The target is a nuclear transport factor 2 family protein from Actinokineospora, possibly a single domain of it, and the starting design is a 69-residue helical minibinder. All structures here are modeled, so every effect on binding is a prediction, not a measurement.

Target: MKWRSWREAGVVVALVGAAVARSSGAEAVPALSSTEVATWVSDHLRARADVGTGAEPGTAAARLPGSMTGGFAARTATALTVLDAADERYRAHPLAGHDAADLDITVERITVSGTSAHAVVAERTTLHFTAAGEQNPGVPEAEGYSLVHDFELVVVDGRWLLADSRPRLAPSGGPPPLTQADHRGGR

Starting design: SDRRREIFERIEAALRSSEPELRRAVRRYPIEDLFDALDALEARGRARDASRLKSTIYWEHVYRPVERE

The two are predicted to dock like this:
Amino acid sequence: MKWRSWREAGVVVALVGAAVARSSGAEAVPALSSTEVATWVSDHLRARADVGTGAEPGTAAARLPGSMTGGFAARTATALTVLDAADERYRAHPLAGHDAADLDITVERITVSGTSAHAVVAERTTLHFTAAGEQNPGVPEAEGYSLVHDFELVVVDGRWLLADSRPRLAPSGGPPPLTQADHRGGR
Amino acid sequence: SDRRREIFERIEAALRSSEPELRRAVRRYPIEDLFDALDALEARGRARDASRLKSTIYWEHVYRPVERE
């Protein structure tokens, strides 16, 4: 049975890799570490949160994971500059704007198919308002959001790289940030 | 001004309606006009509505546009 023989040898992976890399010697698809994926997606989402809390887009971009395709890295750098501009307009209001973010990132699933992979990533992020305090009693301490992201990975030159990400938004535009400041007591 | 009043009234109606309606209303206006509505809510002591509007402005004018790029 041709299929069983194919499965018994790392030859399946090497043959698929060889087809991509052209007939050279056996080439195995590299193993994809869930720990490395978790690090890469966390670094990516942290960079976004950093710009959203006042970091310079160039500084945040320098901290992006090195394991990104060139196209995705370029799109991400552009997205960070767009975010910075939007965030500057938002924080122009004296009661708007955040100065800190707490991220809780969970990689819920990784599915590998040949030289492609897909990661389902849950983000729970708490954004702390710069203006929170007794002088601004209508401003909550923080607000948060929960969001699921689809990350795509591809093998390039024998290495797994992040190639794309998209948040799972509802058709109406996705969820608003959730307020976590349940201790706003008395007012 | 008539523009500020019209926008405030639309935002206020959306606040009474639903989260999807609030998102749609917020998406349609420039952020500067939404800040005028935010100021009006704050001046009226409507802290909860102001907080909801502020959060919705963040989502629709900061977070969401980046995902479209």

The binder's third helix lays I31, F35 and L38 along the target's R89, Y90 and H93. Its fourth helix runs from K54, beside target F129, to E67, which forms a salt bridge with target R48. Its second helix reaches the target loop at S172 to P175.

## Trial 1: F35M

Binder F35 rests against target Y90 and H93. Against the starting design, F35M likely loses on binding and is dropped. Methionine reaches both residues, though binder E42 leaves target L95. A flat ring probably fits these aromatic neighbors better than a flexible chain.

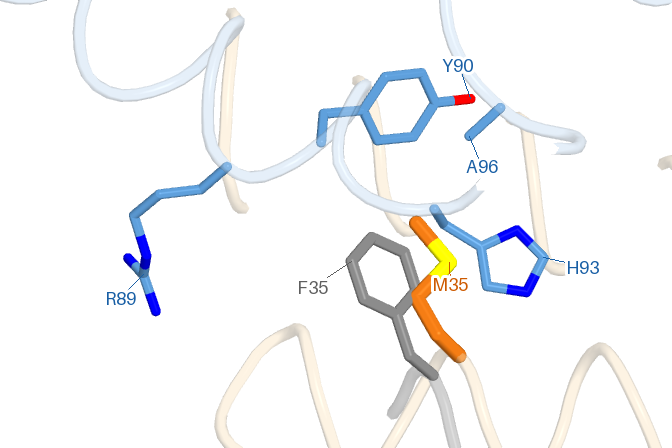
F35M beside target Y90 and H93, with the old side chain gray, the new one orange and target residues blue. Dashes in these pictures mark polar contacts in a single prediction; the discussion ignores those that don't recur across predictions.

## Trial 2: Y58Q

Binder Y58, in the fourth helix, contacts target Y90, H98 and L127. The Y58Q mutation is predicted to compromise affinity severely and is discarded. The model cannot place this binder reliably, which suggests that a smaller, polar amide cannot replace the ring's broad nonpolar surface.

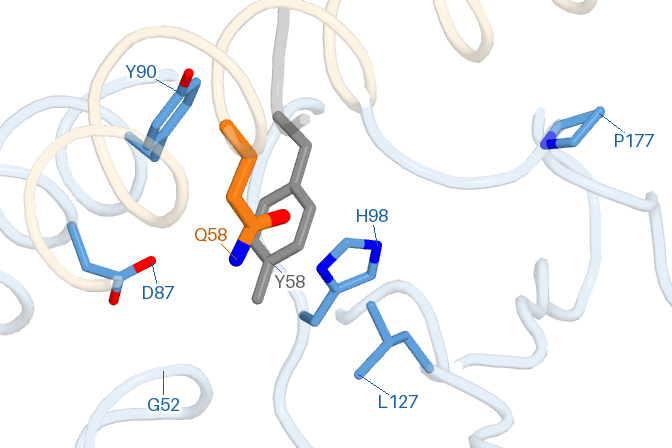
Y58Q with target Y90, H98 and L127.

## Trial 3: R23I + Y58L + E69I

Binder R23 lies against target P175, Y58 is still among Y90, H98 and L127, and terminal E69 has no steady partner. For this variant, the predicted strength of binding shrinks, so the starting design stays. I69 finds target R75, T78, A79 and V82, but I23 only grazes the loop and L58 misses L127. Reduced bulk at 58 may contribute, though the substitutions are not separated.

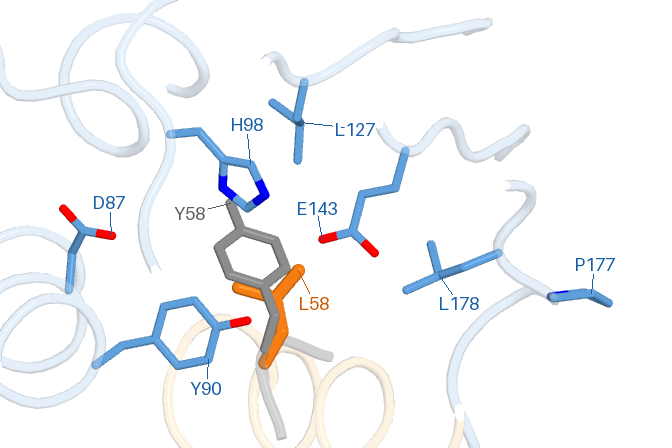
Y58L with target Y90, H98 and L127.

## Trial 4: I31Q + V62M + V66N

Binder I31 touches target R89 and Y90, V62 touches A86, D87 and Y90, and V66 touches R48, A79, V82 and L83. Against the starting design, the trio likely loses heavily on binding and is rejected. No dependable placement emerges. Polar amides at two nonpolar contacts, or crowding by methionine, could be responsible.

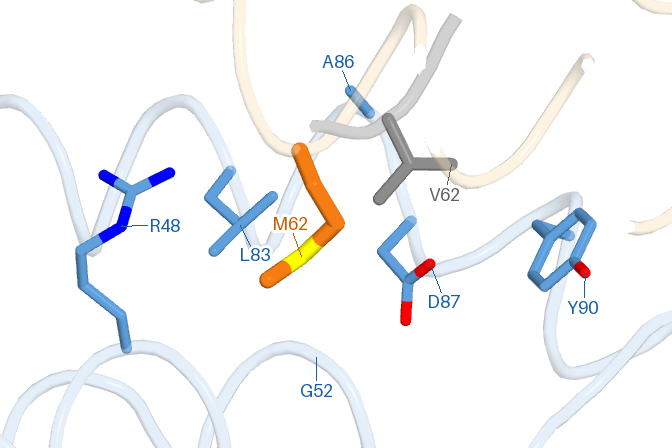
V62M near target A86, D87 and Y90.

## Trial 5: K54R

Binder K54 lies against target Y90, A96 and F129, and hydrogen bonds to Y90 through its own backbone and to the backbone of L95. The K54R mutation is predicted to boost affinity and is carried forward. Arginine keeps both hydrogen bonds and the packing on A96 and F129. Its broad guanidinium group may suit this loop, but no added contact explains the gain.

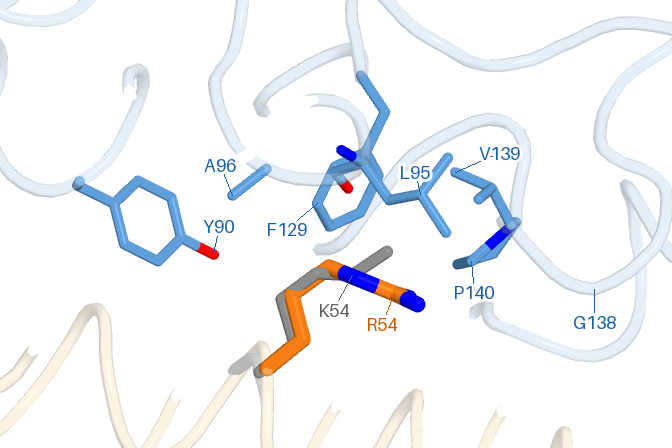
K54R among target Y90, L95, A96 and F129.

## Trial 6: L38F + A47L

Binder L38 touches target H93, while A47, in the fourth helix, only brushes G138. For this variant, the predicted strength of binding grows, and both substitutions join K54R. F38 spans H93 and L95, and L47 settles against G138. Binder E32 also gains a salt bridge to target R89. The larger hydrophobic side chains probably cover more of these loops, though neither can be credited alone.

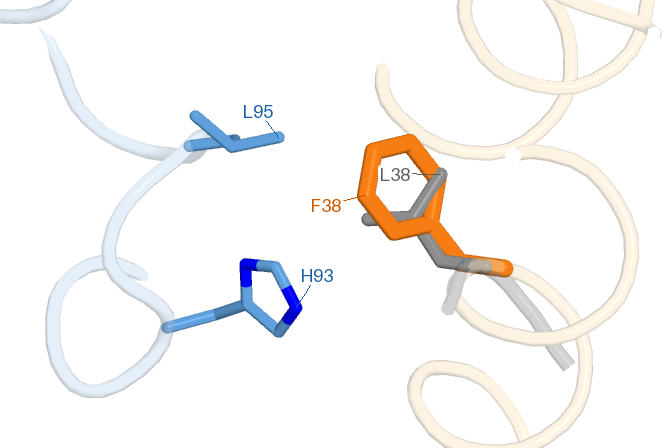
L38F beside target H93 and L95.

## Trial 7: S55A

Binder S55 hydrogen bonds to target E143. Against the best design so far, S55A likely ties on binding, and serine stays. Alanine lacks the hydroxyl and hardly reaches E143. The bond seems to add little, perhaps because water can replace it.

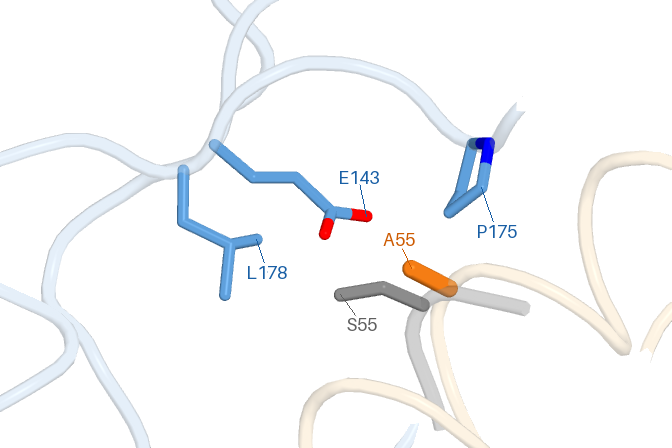
S55A near target E143, P175 and L178.

## Trial 8: R23P

Binder R23, in the second helix, now rests on target G174. The R23P mutation is predicted to leave affinity about the same and is not adopted. Proline only skims S172; elsewhere, binder R64 gains target L169 and binder L47 loses G138. Arginine's contact appears dispensable.

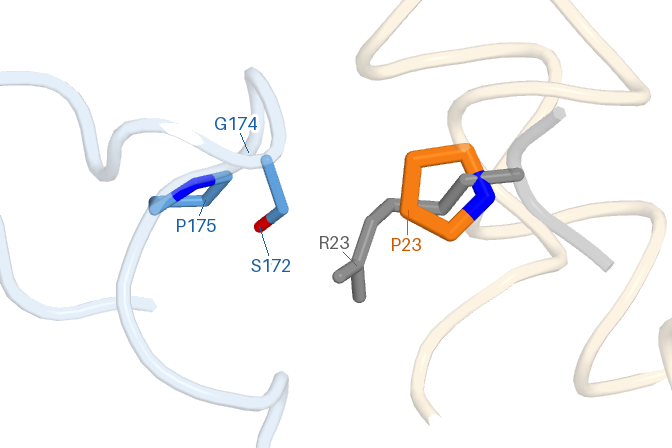
R23P near target S172, G174 and P175.

## Trial 9: E42M + V66A

Binder E42, in the third helix, grazes target L95, and V66 contacts R48, A79, V82 and L83. For this variant, the predicted strength of binding persists, and neither substitution is kept. M42 meets G138, while A66 retains only L83. Binder E69 now reaches target T78 and A79, which may offset the smaller side chain.

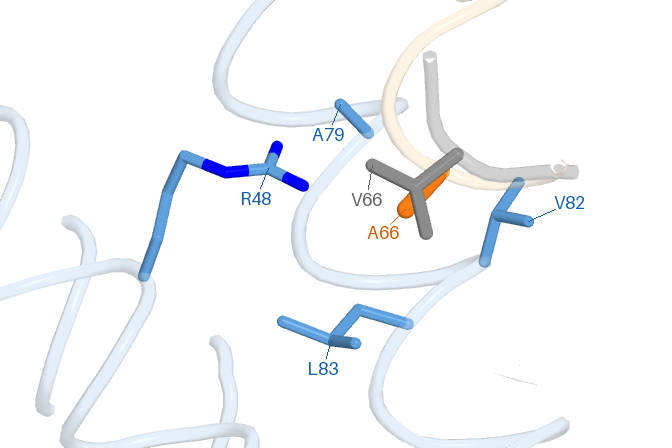
V66A with target R48, A79, V82 and L83.

## Trial 10: E60G + E67D + R68K

In the binder's fourth helix, E60 brushes target G174, E67 pairs with R48 and touches P167, and R68 has no steady contact. Against the best design so far, the set likely ties on binding and is set aside. None of the new residues holds a steady contact. Aspartate may be too short to reach R48, yet that salt bridge appears expendable.

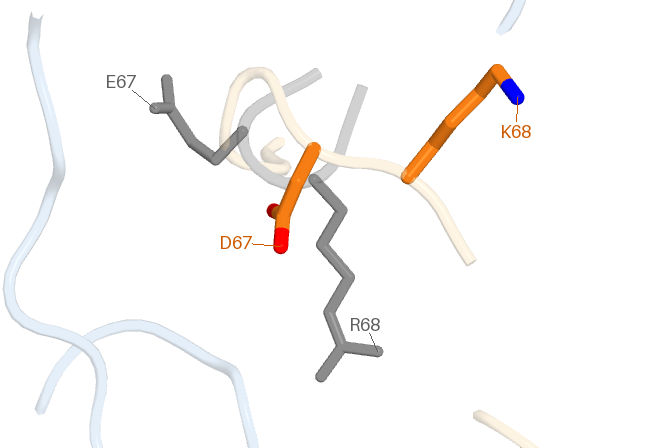
E67D and R68K, with the old binder laid onto the new pose and no target residue close enough to draw.

## Trial 11: R27Y + E32D

Binder R27, in the second helix, currently has no stable partner, while E32 forms the salt bridge with target R89. The double mutation is predicted to leave affinity roughly unchanged and is not retained. Neither Y27 nor the shorter D32 engages the target steadily, so this charge pair also seems to contribute little.

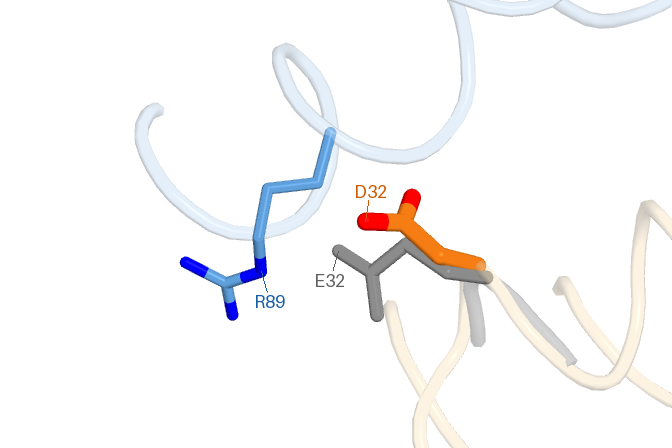
E32D beside target R89.

## Trial 12: I57D + E69Q

Binder I57, in the fourth helix, leans on target Y90, and E69 has no lasting contact. For this variant, the predicted strength of binding shrinks sharply, and both substitutions are dropped. The binder's position becomes uncertain. A charge pressed against Y90's ring is the likelier cause, since burying a carboxylate is costly, though I57D is not tested alone.

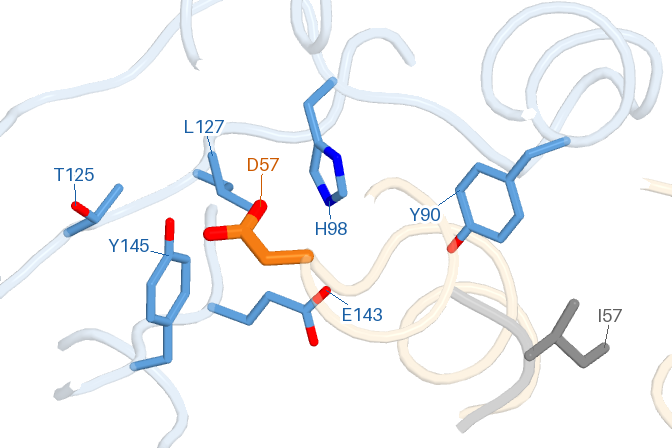
I57D, with the variant laid onto the earlier design's pose, near target Y90, H98 and L127.

## Trial 13: I31W + R68Y

Binder I31 sits against target R89 and Y90, while R68 has no consistent partner. Against the best design so far, the pair likely loses on binding and is rejected. W31 keeps both neighbors and Y68 reaches target L169, but binder W59 loses target Y145. Isoleucine's compact shape may fit better at 31, though the contacts do not settle the cause.

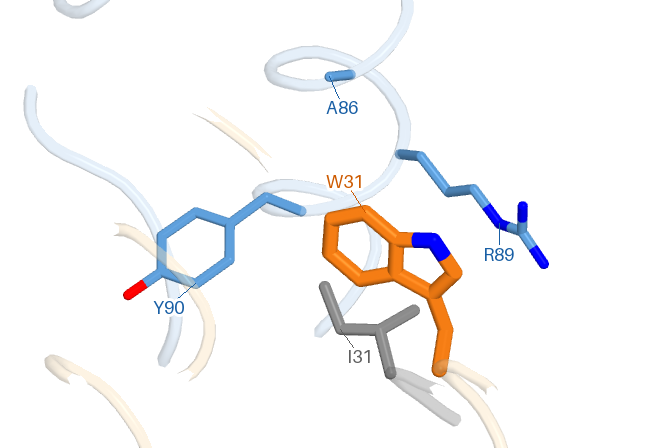
I31W with target A86, R89 and Y90.

## Trial 14: Y58W + V66A + E69Q

Binder Y58 contacts target Y90, H98 and L127, V66 contacts R48, A79, V82 and L83, and E69 remains unengaged. The triple mutation is predicted to boost affinity, and all three substitutions are carried forward. W58 keeps tyrosine's partners and adds Y145. A66 touches only L83, while Q69 lies against T78, A79 and V82. A larger ring helping at 58 would fit the losses with glutamine and leucine, but the gain belongs to the set.

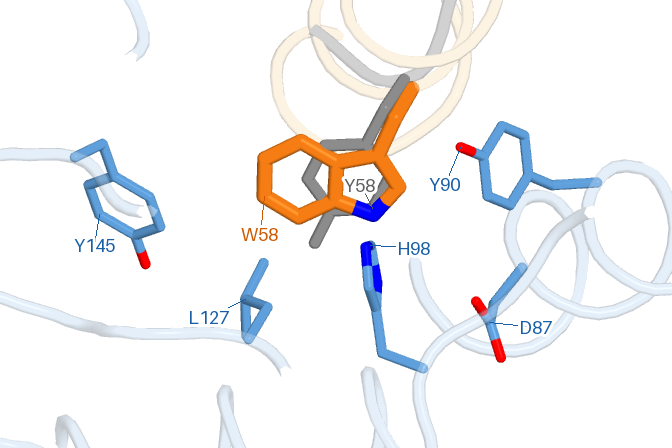
Y58W among target Y90, H98, L127 and Y145.

## Trial 15: I31M + W59V + P65F

Binder I31 contacts target R89 and Y90. In the fourth helix, W59 spans target Y145, L147, P175 and L178, and P65 grazes V82. For this variant, the predicted strength of binding shrinks greatly, and it is discarded. The binder shifts: M31 trades Y90 for A86, V59 keeps only P175 and L178, and F65 finds no steady partner. Losing tryptophan's reach to Y145 and L147 is one plausible cause among the three.

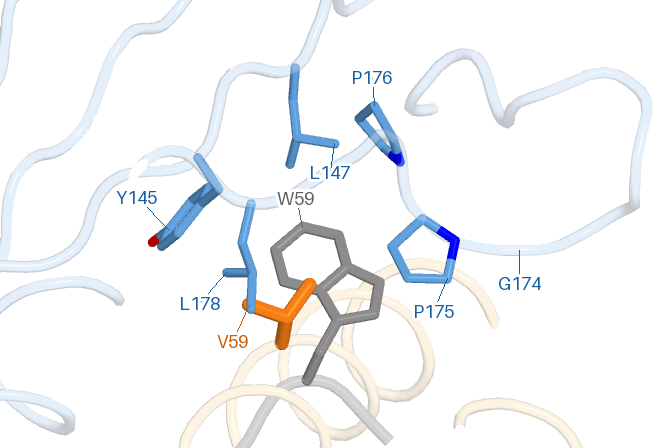
W59V with target Y145, L147, P175 and L178.

## What the predictions favor

The best design overall comes from trial 14 and carries L38F + A47L + K54R + Y58W + V66A + E69Q. It is predicted to bind far better than the start, with a confidently modeled interface.

Final design: SDRRREIFERIEAALRSSEPELRRAVRRYPIEDLFDAFDALEARGRLRDASRLRSTIWWEHVYRPAERQ

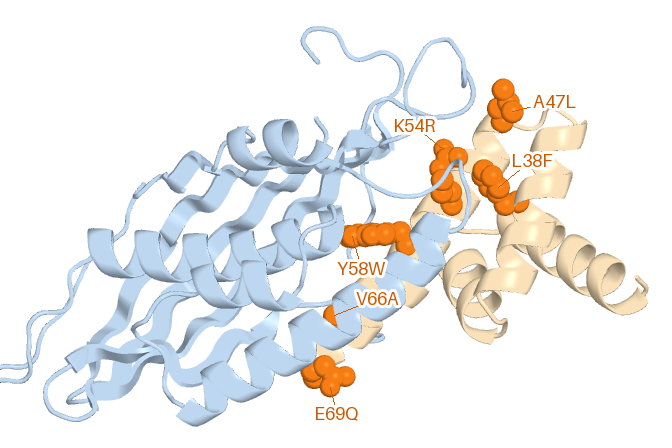
The whole final complex, with the target pale blue, the binder pale orange and side chains that differ from the start as orange spheres.

The predictions favor a largely nonpolar face around target Y90, formed by binder I31, F35, I57, W58 and V62. The clearest preferences, from single substitutions, are for aromatic rings at binder positions 35 and 58 and arginine over lysine at 54. Grouped substitutions suggest keeping tryptophan at 59, against target Y145 and L147, and placing larger hydrophobic residues at 38 and 47, against the target's loops. Binder position 66 tolerates alanine, accompanied in the final design by Q69 on the same target helix.

Binder R23, the S55 hydrogen bond and the salt bridges from E32 and E67 appear negotiable. The models argue against polar or charged replacements at binder positions 31, 57 and 58, and against shrinking the rings at 58 and 59, although much of that evidence comes from combined substitutions.